Scientist: The target is ChaB, the cation transport regulator. Which part does this antibody Fv face?

Colleague: A largely helical surface, with neighbouring loops and strands, mixing acidic, basic and aromatic side chains. All structures and binding effects here are predicted rather than measured.

Scientist: The target sequence is MPYKKTDDLPSAVKDNLPDHAQEIYMAAFNNAWEEYRNPEKRRDDASHEETAHRVAWAAVKNKYEKDEETGNWKKKSE

The starting binder, numbered sequentially along each chain, is VH: QVQLVQSGSEVKKPGASVTVSCKASGYTFTSYDMHWVRQAPGQGLEWIGWIVPKTGYTNYGQKFEDRVSMTRETSISTAYMELRSLRSDDTAVYYCLTHSNRRGKNFFYWGQGTLVTVSS VL: DIQMTQSPSTLSASVGDRVTITCRASQTVDDFVAWYQQKPGKAPNILIYKASFLHNGVPARFSGGGSGTEFTLTISGLQPDDFATYYCQQDFVQPWTFGQGTKVEIK

The two are predicted to dock like this:
């Protein structure tokens, strides 16, 4: 299901990602959800949500990395 | 003290519905998401779904999506899980839980569990 | 769904032993793994979150490791209180999934 607010994101996302990274997650998830809406583009219905979550995490990892001391995520050095 | 106190055991027949309540105290109910997990006798743990108490947003495991409803009443800090069209393999202990590793405060609490027995 | 497979299903050990329980994910879950201890008739208690972080109040003899698809829970210096069933869990993606459990029996 597409998310309307970052408050509705999974607990792991809200707990570990700063606000901007949560916005990236939500946008990427919603886009992937729409892209994989057609069951024939997916292997099964159980993979639709999982696929969208994995795409969303990949989008976040493009800009953010885990702080190994805290387990929270920070923007990558530019 | 954080507590999640669940409603009492239920005995149901196949085809009926059950609602399990989970009353939260000792923290701000809308600050943490609520998950529901079940455990069949002698078996492992199975995630059913979750609710965001602040917004009412819900997401359910695909196995349960057509039979489960999760709601909450924020004024009494209580979450509810309804499971419909019960069958014998729904016999389990049902748990509500919080699961958050937010920096500075780890928030992992489970209700005491509610046994739901479905027998013909 | 991401399958979490624990090994062994049951182990027997003596007080003072070092025991290791392994959990394998069918796909990468990064470090989003928690470990739980459950005693009969009780709700599970979390031991470890994010693969390696010890929850407050959990004895230091418990440790977690791994990332990606392979994870371990280690108990260094097994105590009588550690007789229980242990579960791993991924919280990387929904639906959350749990390992089938490992029963630790103390000789």

Each variant is compared with the template, the best design so far. Is complex formation favoured by heavy-chain Asn59 to Gln with light-chain Lys50 to Tyr?

Colleague: Strongly disfavoured, in the prediction. Asn59 hydrogen-bonds to target Glu49, and Lys50 to target Asn16 and the Gly71 backbone. Altered reach may break these bonds, but the variant has no reliable placement to inspect.

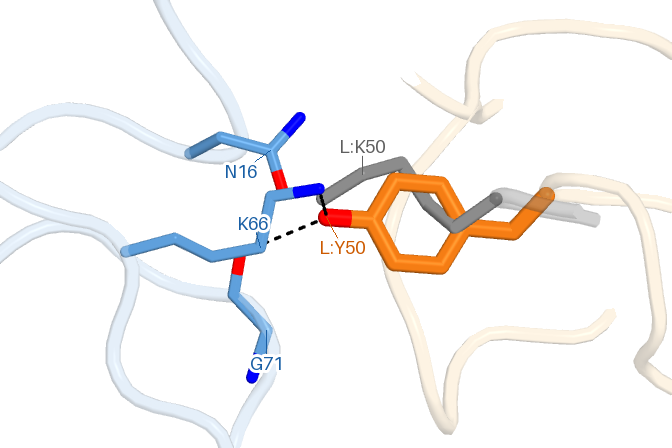
Light-chain Lys50 to Tyr near target Asn16, Lys66 and Gly71, with the old side chain gray, the new orange and the target blue. Throughout, dashed lines are the polar contacts of just the one model drawn; the description keeps to bonds found in a majority of the models.

Scientist: Predict the consequence of heavy-chain Tyr57 to Thr with light-chain Phe32 to Leu.

Colleague: Probably much weaker engagement. Tyr57 rests against target Tyr3 and Asp8, and Phe32 against target Ala12, Asn16 and Trp57. Losing both rings plausibly removes too much contact surface, though the new arrangement is uncertain.

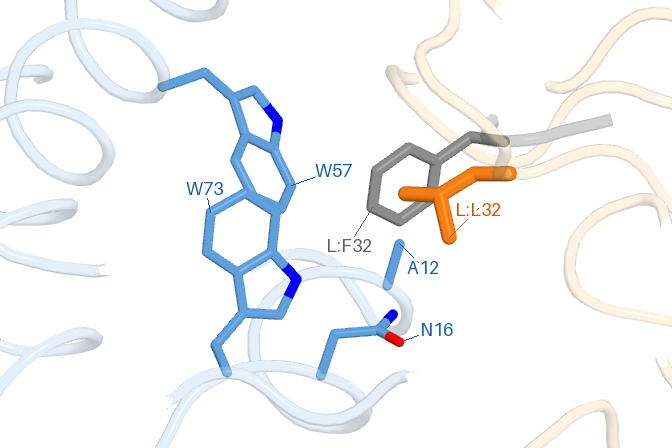
Light-chain Phe32 to Leu beside target Ala12, Asn16 and Trp57.

Scientist: Is binding impaired by heavy-chain Asn101 to Gly with light-chain Gln94 to Arg?

Colleague: Yes, severely, as modelled, and the docking becomes unreliable. Asn101 bonds to target Asp15 through its backbone, which glycine may loosen. Gln94 only grazes the target around Pro10 and His53, where arginine may not fit.

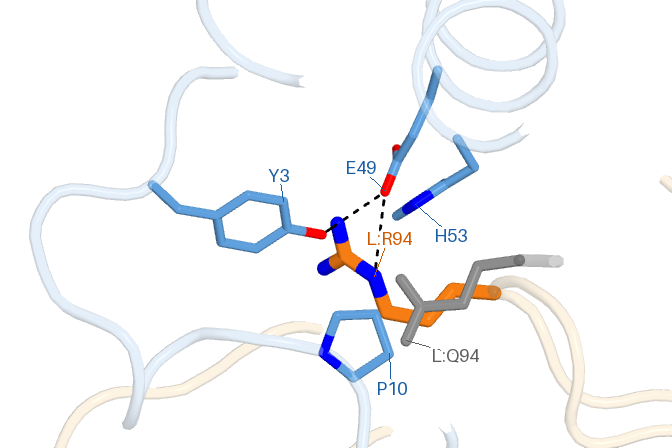
Light-chain Gln94 to Arg near target Tyr3, Pro10, Glu49 and His53.

Scientist: Can I order heavy-chain Thr55 to His with light-chain Asp30 to Thr without losing binding?

Colleague: No, predicted binding drops sharply. Thr55 hydrogen-bonds to target Asp8, and Asp30 forms a salt bridge with target Lys61. No dependable complex emerges, perhaps because a small hydroxyl and a complementary charge go together.

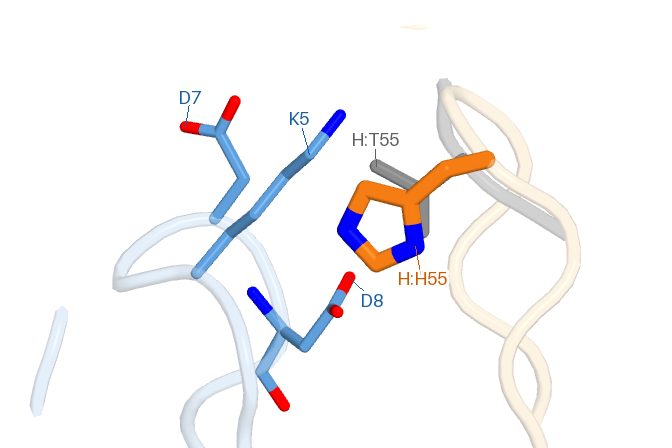
Heavy-chain Thr55 to His, overlaid on the template's pose, near target Lys5, Asp7 and Asp8.

Scientist: Does heavy-chain Tyr57 to Asp with light-chain Thr28 to Tyr damage the interface?

Colleague: Yes, predicted binding suffers badly, leaving the orientation unresolved. Thr28 has no persistent target contact. Asp57 would replace a ring with negative charge beside target Asp8, so repulsion is a plausible contributor.

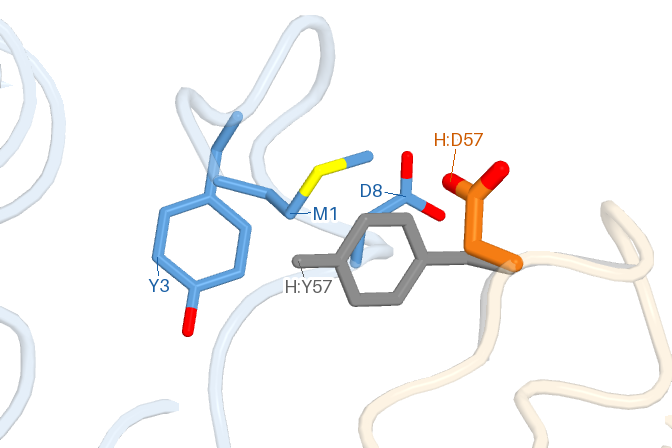
Heavy-chain Tyr57 to Asp, overlaid on the template's pose, near target Met1, Tyr3 and Asp8.

Scientist: Up, down or flat for light-chain Phe92 to Tyr with Val93 to Asn?

Colleague: Predicted far down. These CDR-L3 residues lean on target Trp57 and His53, respectively. Added polarity may suit that aromatic patch poorly, but there is no trustworthy model to confirm it.

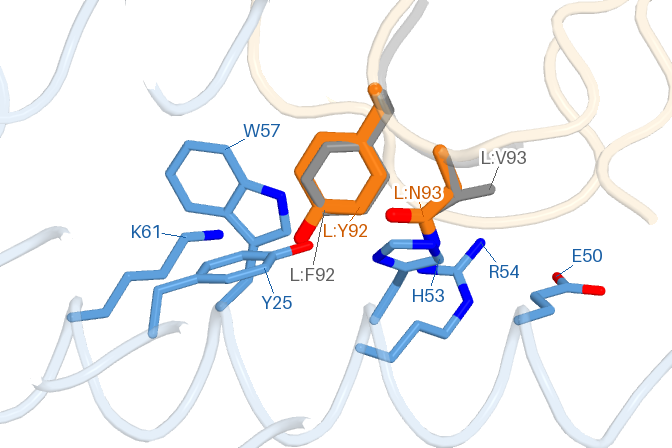
Light-chain Phe92 to Tyr and Val93 to Asn, overlaid on the template's pose, near target His53, Arg54 and Trp57.

Scientist: Is complex formation favoured by heavy-chain Thr55 to Ser with light-chain Phe92 to Met?

Colleague: Favoured, by prediction, so both substitutions enter the template. Ser55 keeps the hydrogen bond to target Asp8. Met92 still lies against target Trp57 and adds a backbone hydrogen bond to it, perhaps because a flexible side chain settles more easily. Heavy-chain Tyr57 gains a bond to the target's Met1 backbone, while heavy-chain Lys54 loses its salt bridge with target Asp7.

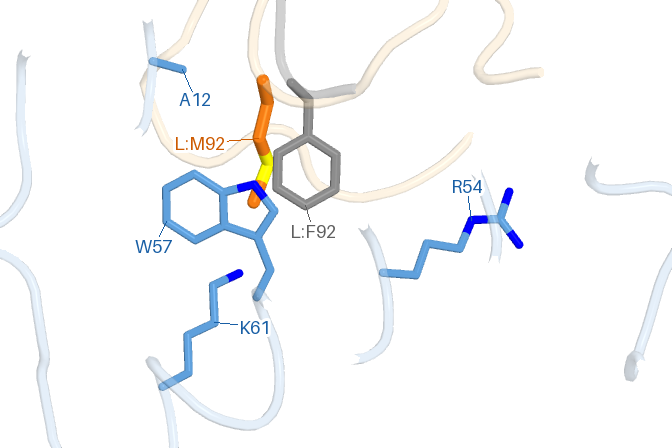
Light-chain Phe92 to Met near target Ala12, Arg54, Trp57 and Lys61.

Scientist: What do you predict for heavy-chain Tyr57 to Trp with light-chain Asp30 to Ser?

Colleague: Probably far weaker engagement, with no convincing fit. Tryptophan is bulkier and lacks the hydroxyl that could bond to target Met1, while serine cannot keep the salt bridge to target Lys61. Either may matter.

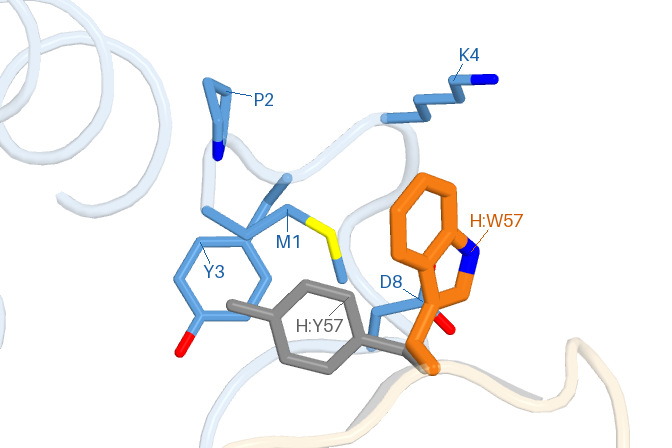
Heavy-chain Tyr57 to Trp, overlaid on the template's pose, near target Met1, Tyr3 and Asp8.

Scientist: Is binding impaired by light-chain Phe32 to Ser with Val93 to Tyr?

Colleague: Yes, greatly, in the prediction. Serine is probably too small to cover target Ala12, Asn16 and Trp57 as Phe32 does. Val93 now sits against target Glu50, but its replacement cannot be judged from so uncertain a complex.

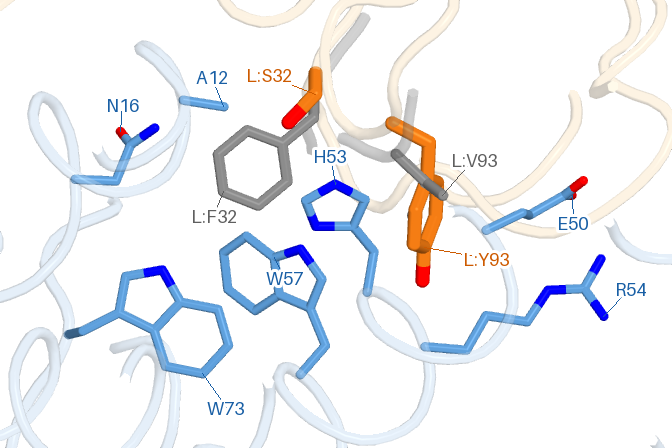
Light-chain Phe32 to Ser and Val93 to Tyr near target Ala12, Asn16, His53 and Trp57.

Scientist: Can I order heavy-chain Val52 to Asn with Arg103 to Asn without losing binding?

Colleague: Yes, predicted binding improves, and the template takes both. Val52 merely rests against target Asp8, whereas Asn52 hydrogen-bonds to it and to the target's Asp7 backbone. An amide seems better suited to this acidic patch. Arg103 only brushes target Asp15, and Asn103 makes no lasting contact. Heavy-chain Asp33 loses its bond to target Ser11.

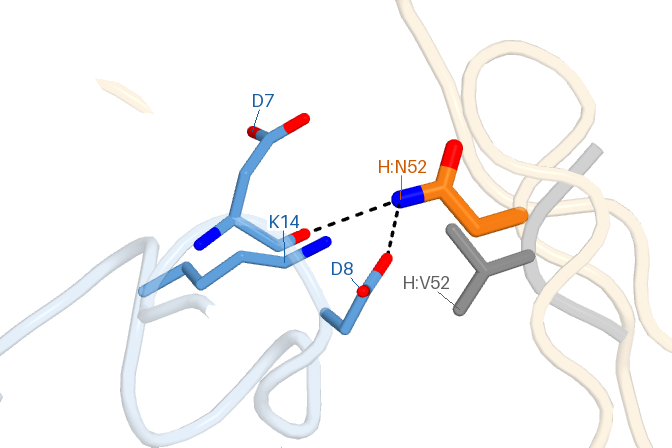
Heavy-chain Val52 to Asn near target Asp7, Asp8 and Lys14.

Scientist: Does light-chain Val93 to Tyr with Gln94 to His damage the interface?

Colleague: No, it is predicted to benefit binding, and both carry forward. Tyr93 spreads across target His53, Arg54 and Trp57, a good chemical match for a ring, although Met92 loses its backbone bond. His94 touches target Pro10, as Gln94 does in the template. Tyr93's earlier poor showing may therefore reflect its partner, Ser32, though the template differs too.

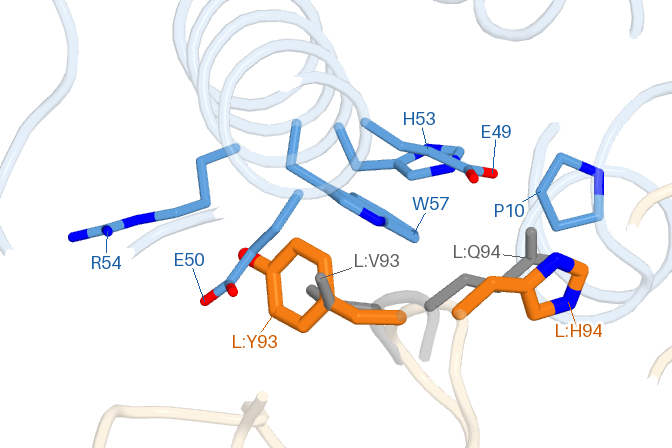
Light-chain Val93 to Tyr and Gln94 to His near target Pro10, His53, Arg54 and Trp57.

Scientist: Up, down or flat for heavy-chain Ser100 to Asp with light-chain Trp96 to Tyr?

Colleague: Steeply down, as computed, without a credible binding mode. Ser100 hydrogen-bonds to target Asp15, which another carboxylate would probably repel. Trp96 hardly reaches target Ser11, but might support the binder's loops.

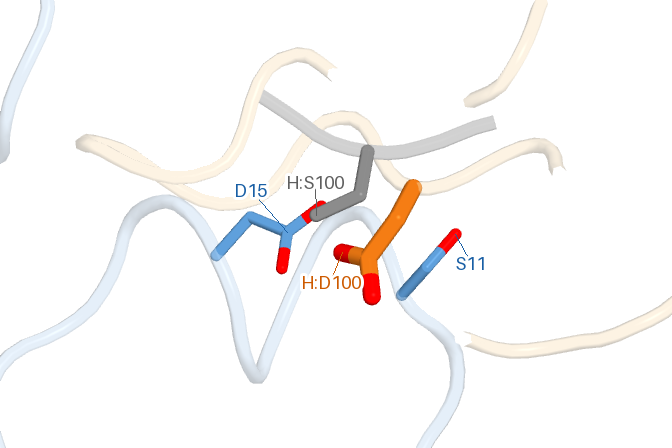
Heavy-chain Ser100 to Asp, overlaid on the template's pose, near target Ser11 and Asp15.

Scientist: Is complex formation favoured by heavy-chain Ser55 to Tyr with light-chain Asp91 to Gly?

Colleague: Heavily disfavoured, in the model. Tyr55 lies against target Lys5 and Asp7 but gives up the bond to Asp8, and heavy-chain Asn52 loses a bond to target Asp7. Heavy-chain Lys54 regains its salt bridge, apparently without compensating. Light-chain position 91 only skims target Ala12 either way.

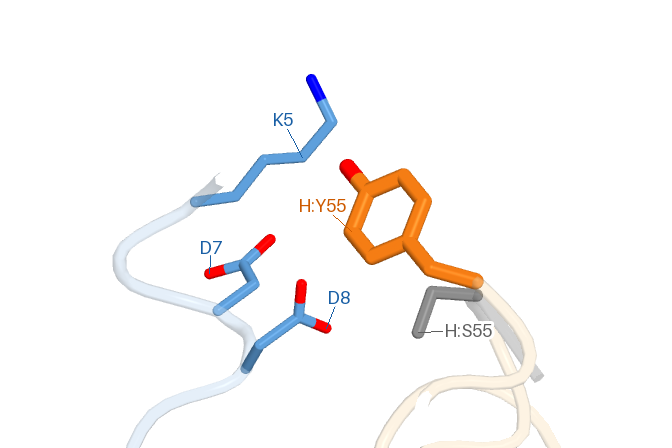
Heavy-chain Ser55 to Tyr near target Lys5, Asp7 and Asp8.

Scientist: Predict the consequence of heavy-chain Tyr57 to Leu with light-chain Asp30 to Asn.

Colleague: Probably much weaker engagement. Leu57 still touches target Tyr3 and Asp8 but no longer Met1. Asn30 turns the salt bridge with target Lys61 into a hydrogen bond. Reach and charge both seem to count.

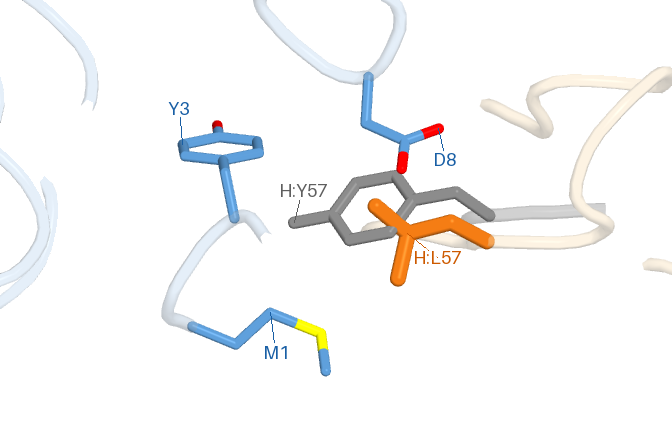
Heavy-chain Tyr57 to Leu near target Met1, Tyr3 and Asp8.

Scientist: Is binding impaired by heavy-chain Asp33 to Glu with Trp50 to His?

Colleague: Yes, it is predicted to weaken. Glu33 keeps the salt bridge to target Lys14 and adds a bond to Ser11, but the smaller His50 loses Trp50's contact with target Asp8. That loss may outweigh the gain.

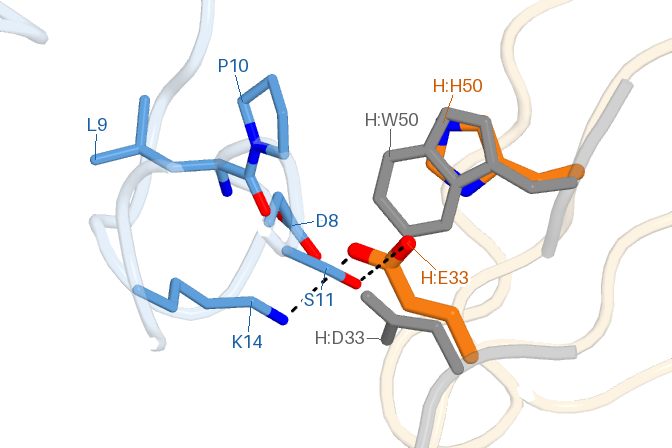
Heavy-chain Asp33 to Glu and Trp50 to His near target Asp8, Ser11 and Lys14.

Scientist: Can I order heavy-chain Lys54 to Trp with light-chain Asp31 to Met without losing binding?

Colleague: No, binding is expected to drop. Position 54 scarcely meets target Asp7 with either residue. Met31 touches target Lys66 and Gly71 but forfeits the salt bridge to Lys66. Light-chain Asp30 picks up that pairing, so the contacts explain the decline only partly.

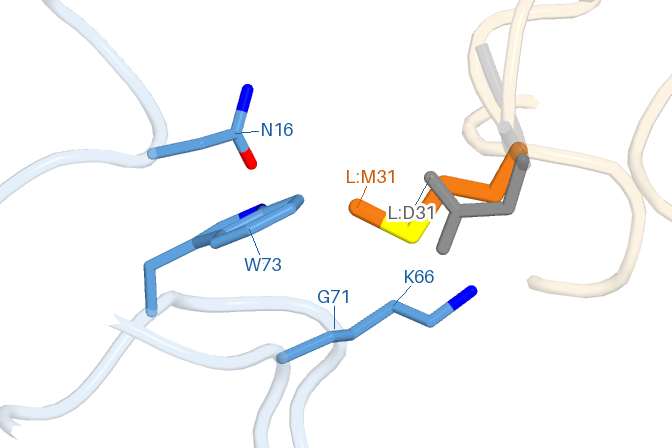
Light-chain Asp31 to Met near target Asn16, Lys66, Gly71 and Trp73.

Scientist: Does heavy-chain Tyr57 to Asp with light-chain Phe32 to Leu damage the interface?

Colleague: Yes, predicted binding suffers greatly, and no clear complex forms. The rings facing target Tyr3 and Trp57 both go, and an acid probably lands beside target Asp8.

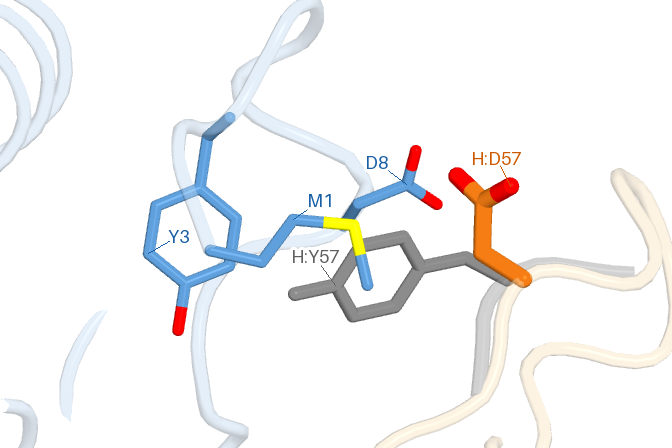
Heavy-chain Tyr57 to Asp, overlaid on the template's pose, near target Met1, Tyr3 and Asp8.

Scientist: Which design is best overall?

Colleague: The one with heavy-chain Asn52, Ser55 and Asn103 and light-chain Met92, Tyr93 and His94. It is predicted to bind far better than the start, with moderate confidence in its interface.

Its sequence is VH: QVQLVQSGSEVKKPGASVTVSCKASGYTFTSYDMHWVRQAPGQGLEWIGWINPKSGYTNYGQKFEDRVSMTRETSISTAYMELRSLRSDDTAVYYCLTHSNRNGKNFFYWGQGTLVTVSS VL: DIQMTQSPSTLSASVGDRVTITCRASQTVDDFVAWYQQKPGKAPNILIYKASFLHNGVPARFSGGGSGTEFTLTISGLQPDDFATYYCQQDMYHPWTFGQGTKVEIK

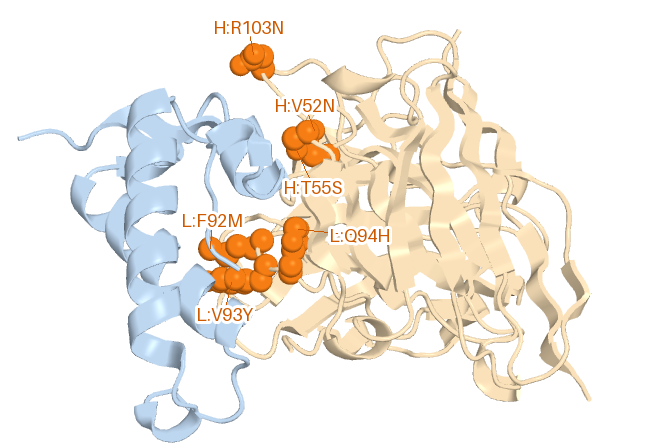
The final complex, with the target pale blue, the binder pale orange and substituted side chains as orange spheres.

Scientist: What does this target want from a binder?

Colleague: Substitutions come in pairs, so individual preferences are inferences. On the heavy chain, the predictions favour small hydrogen-bond donors, with Asn52 and Ser55 at target Asp7 and Asp8, and Ser100 alongside Arg102 at target Asp15. They also favour the rings of Trp50 and Tyr57 over the target's N-terminal stretch, and an acid at 33 for target Lys14.

On the light chain, they favour Phe32, Met92 and Tyr93 around target Trp57, Asp30 and Asp31 opposite target Lys61 and Lys66, and Lys50 bonding to target Asn16. They argue against acids facing target Asp8 or Asp15, bulk at heavy-chain 55, shrinking heavy-chain Trp50, Tyr57 or light-chain Phe32, and neutralising the light-chain aspartates that meet those lysines.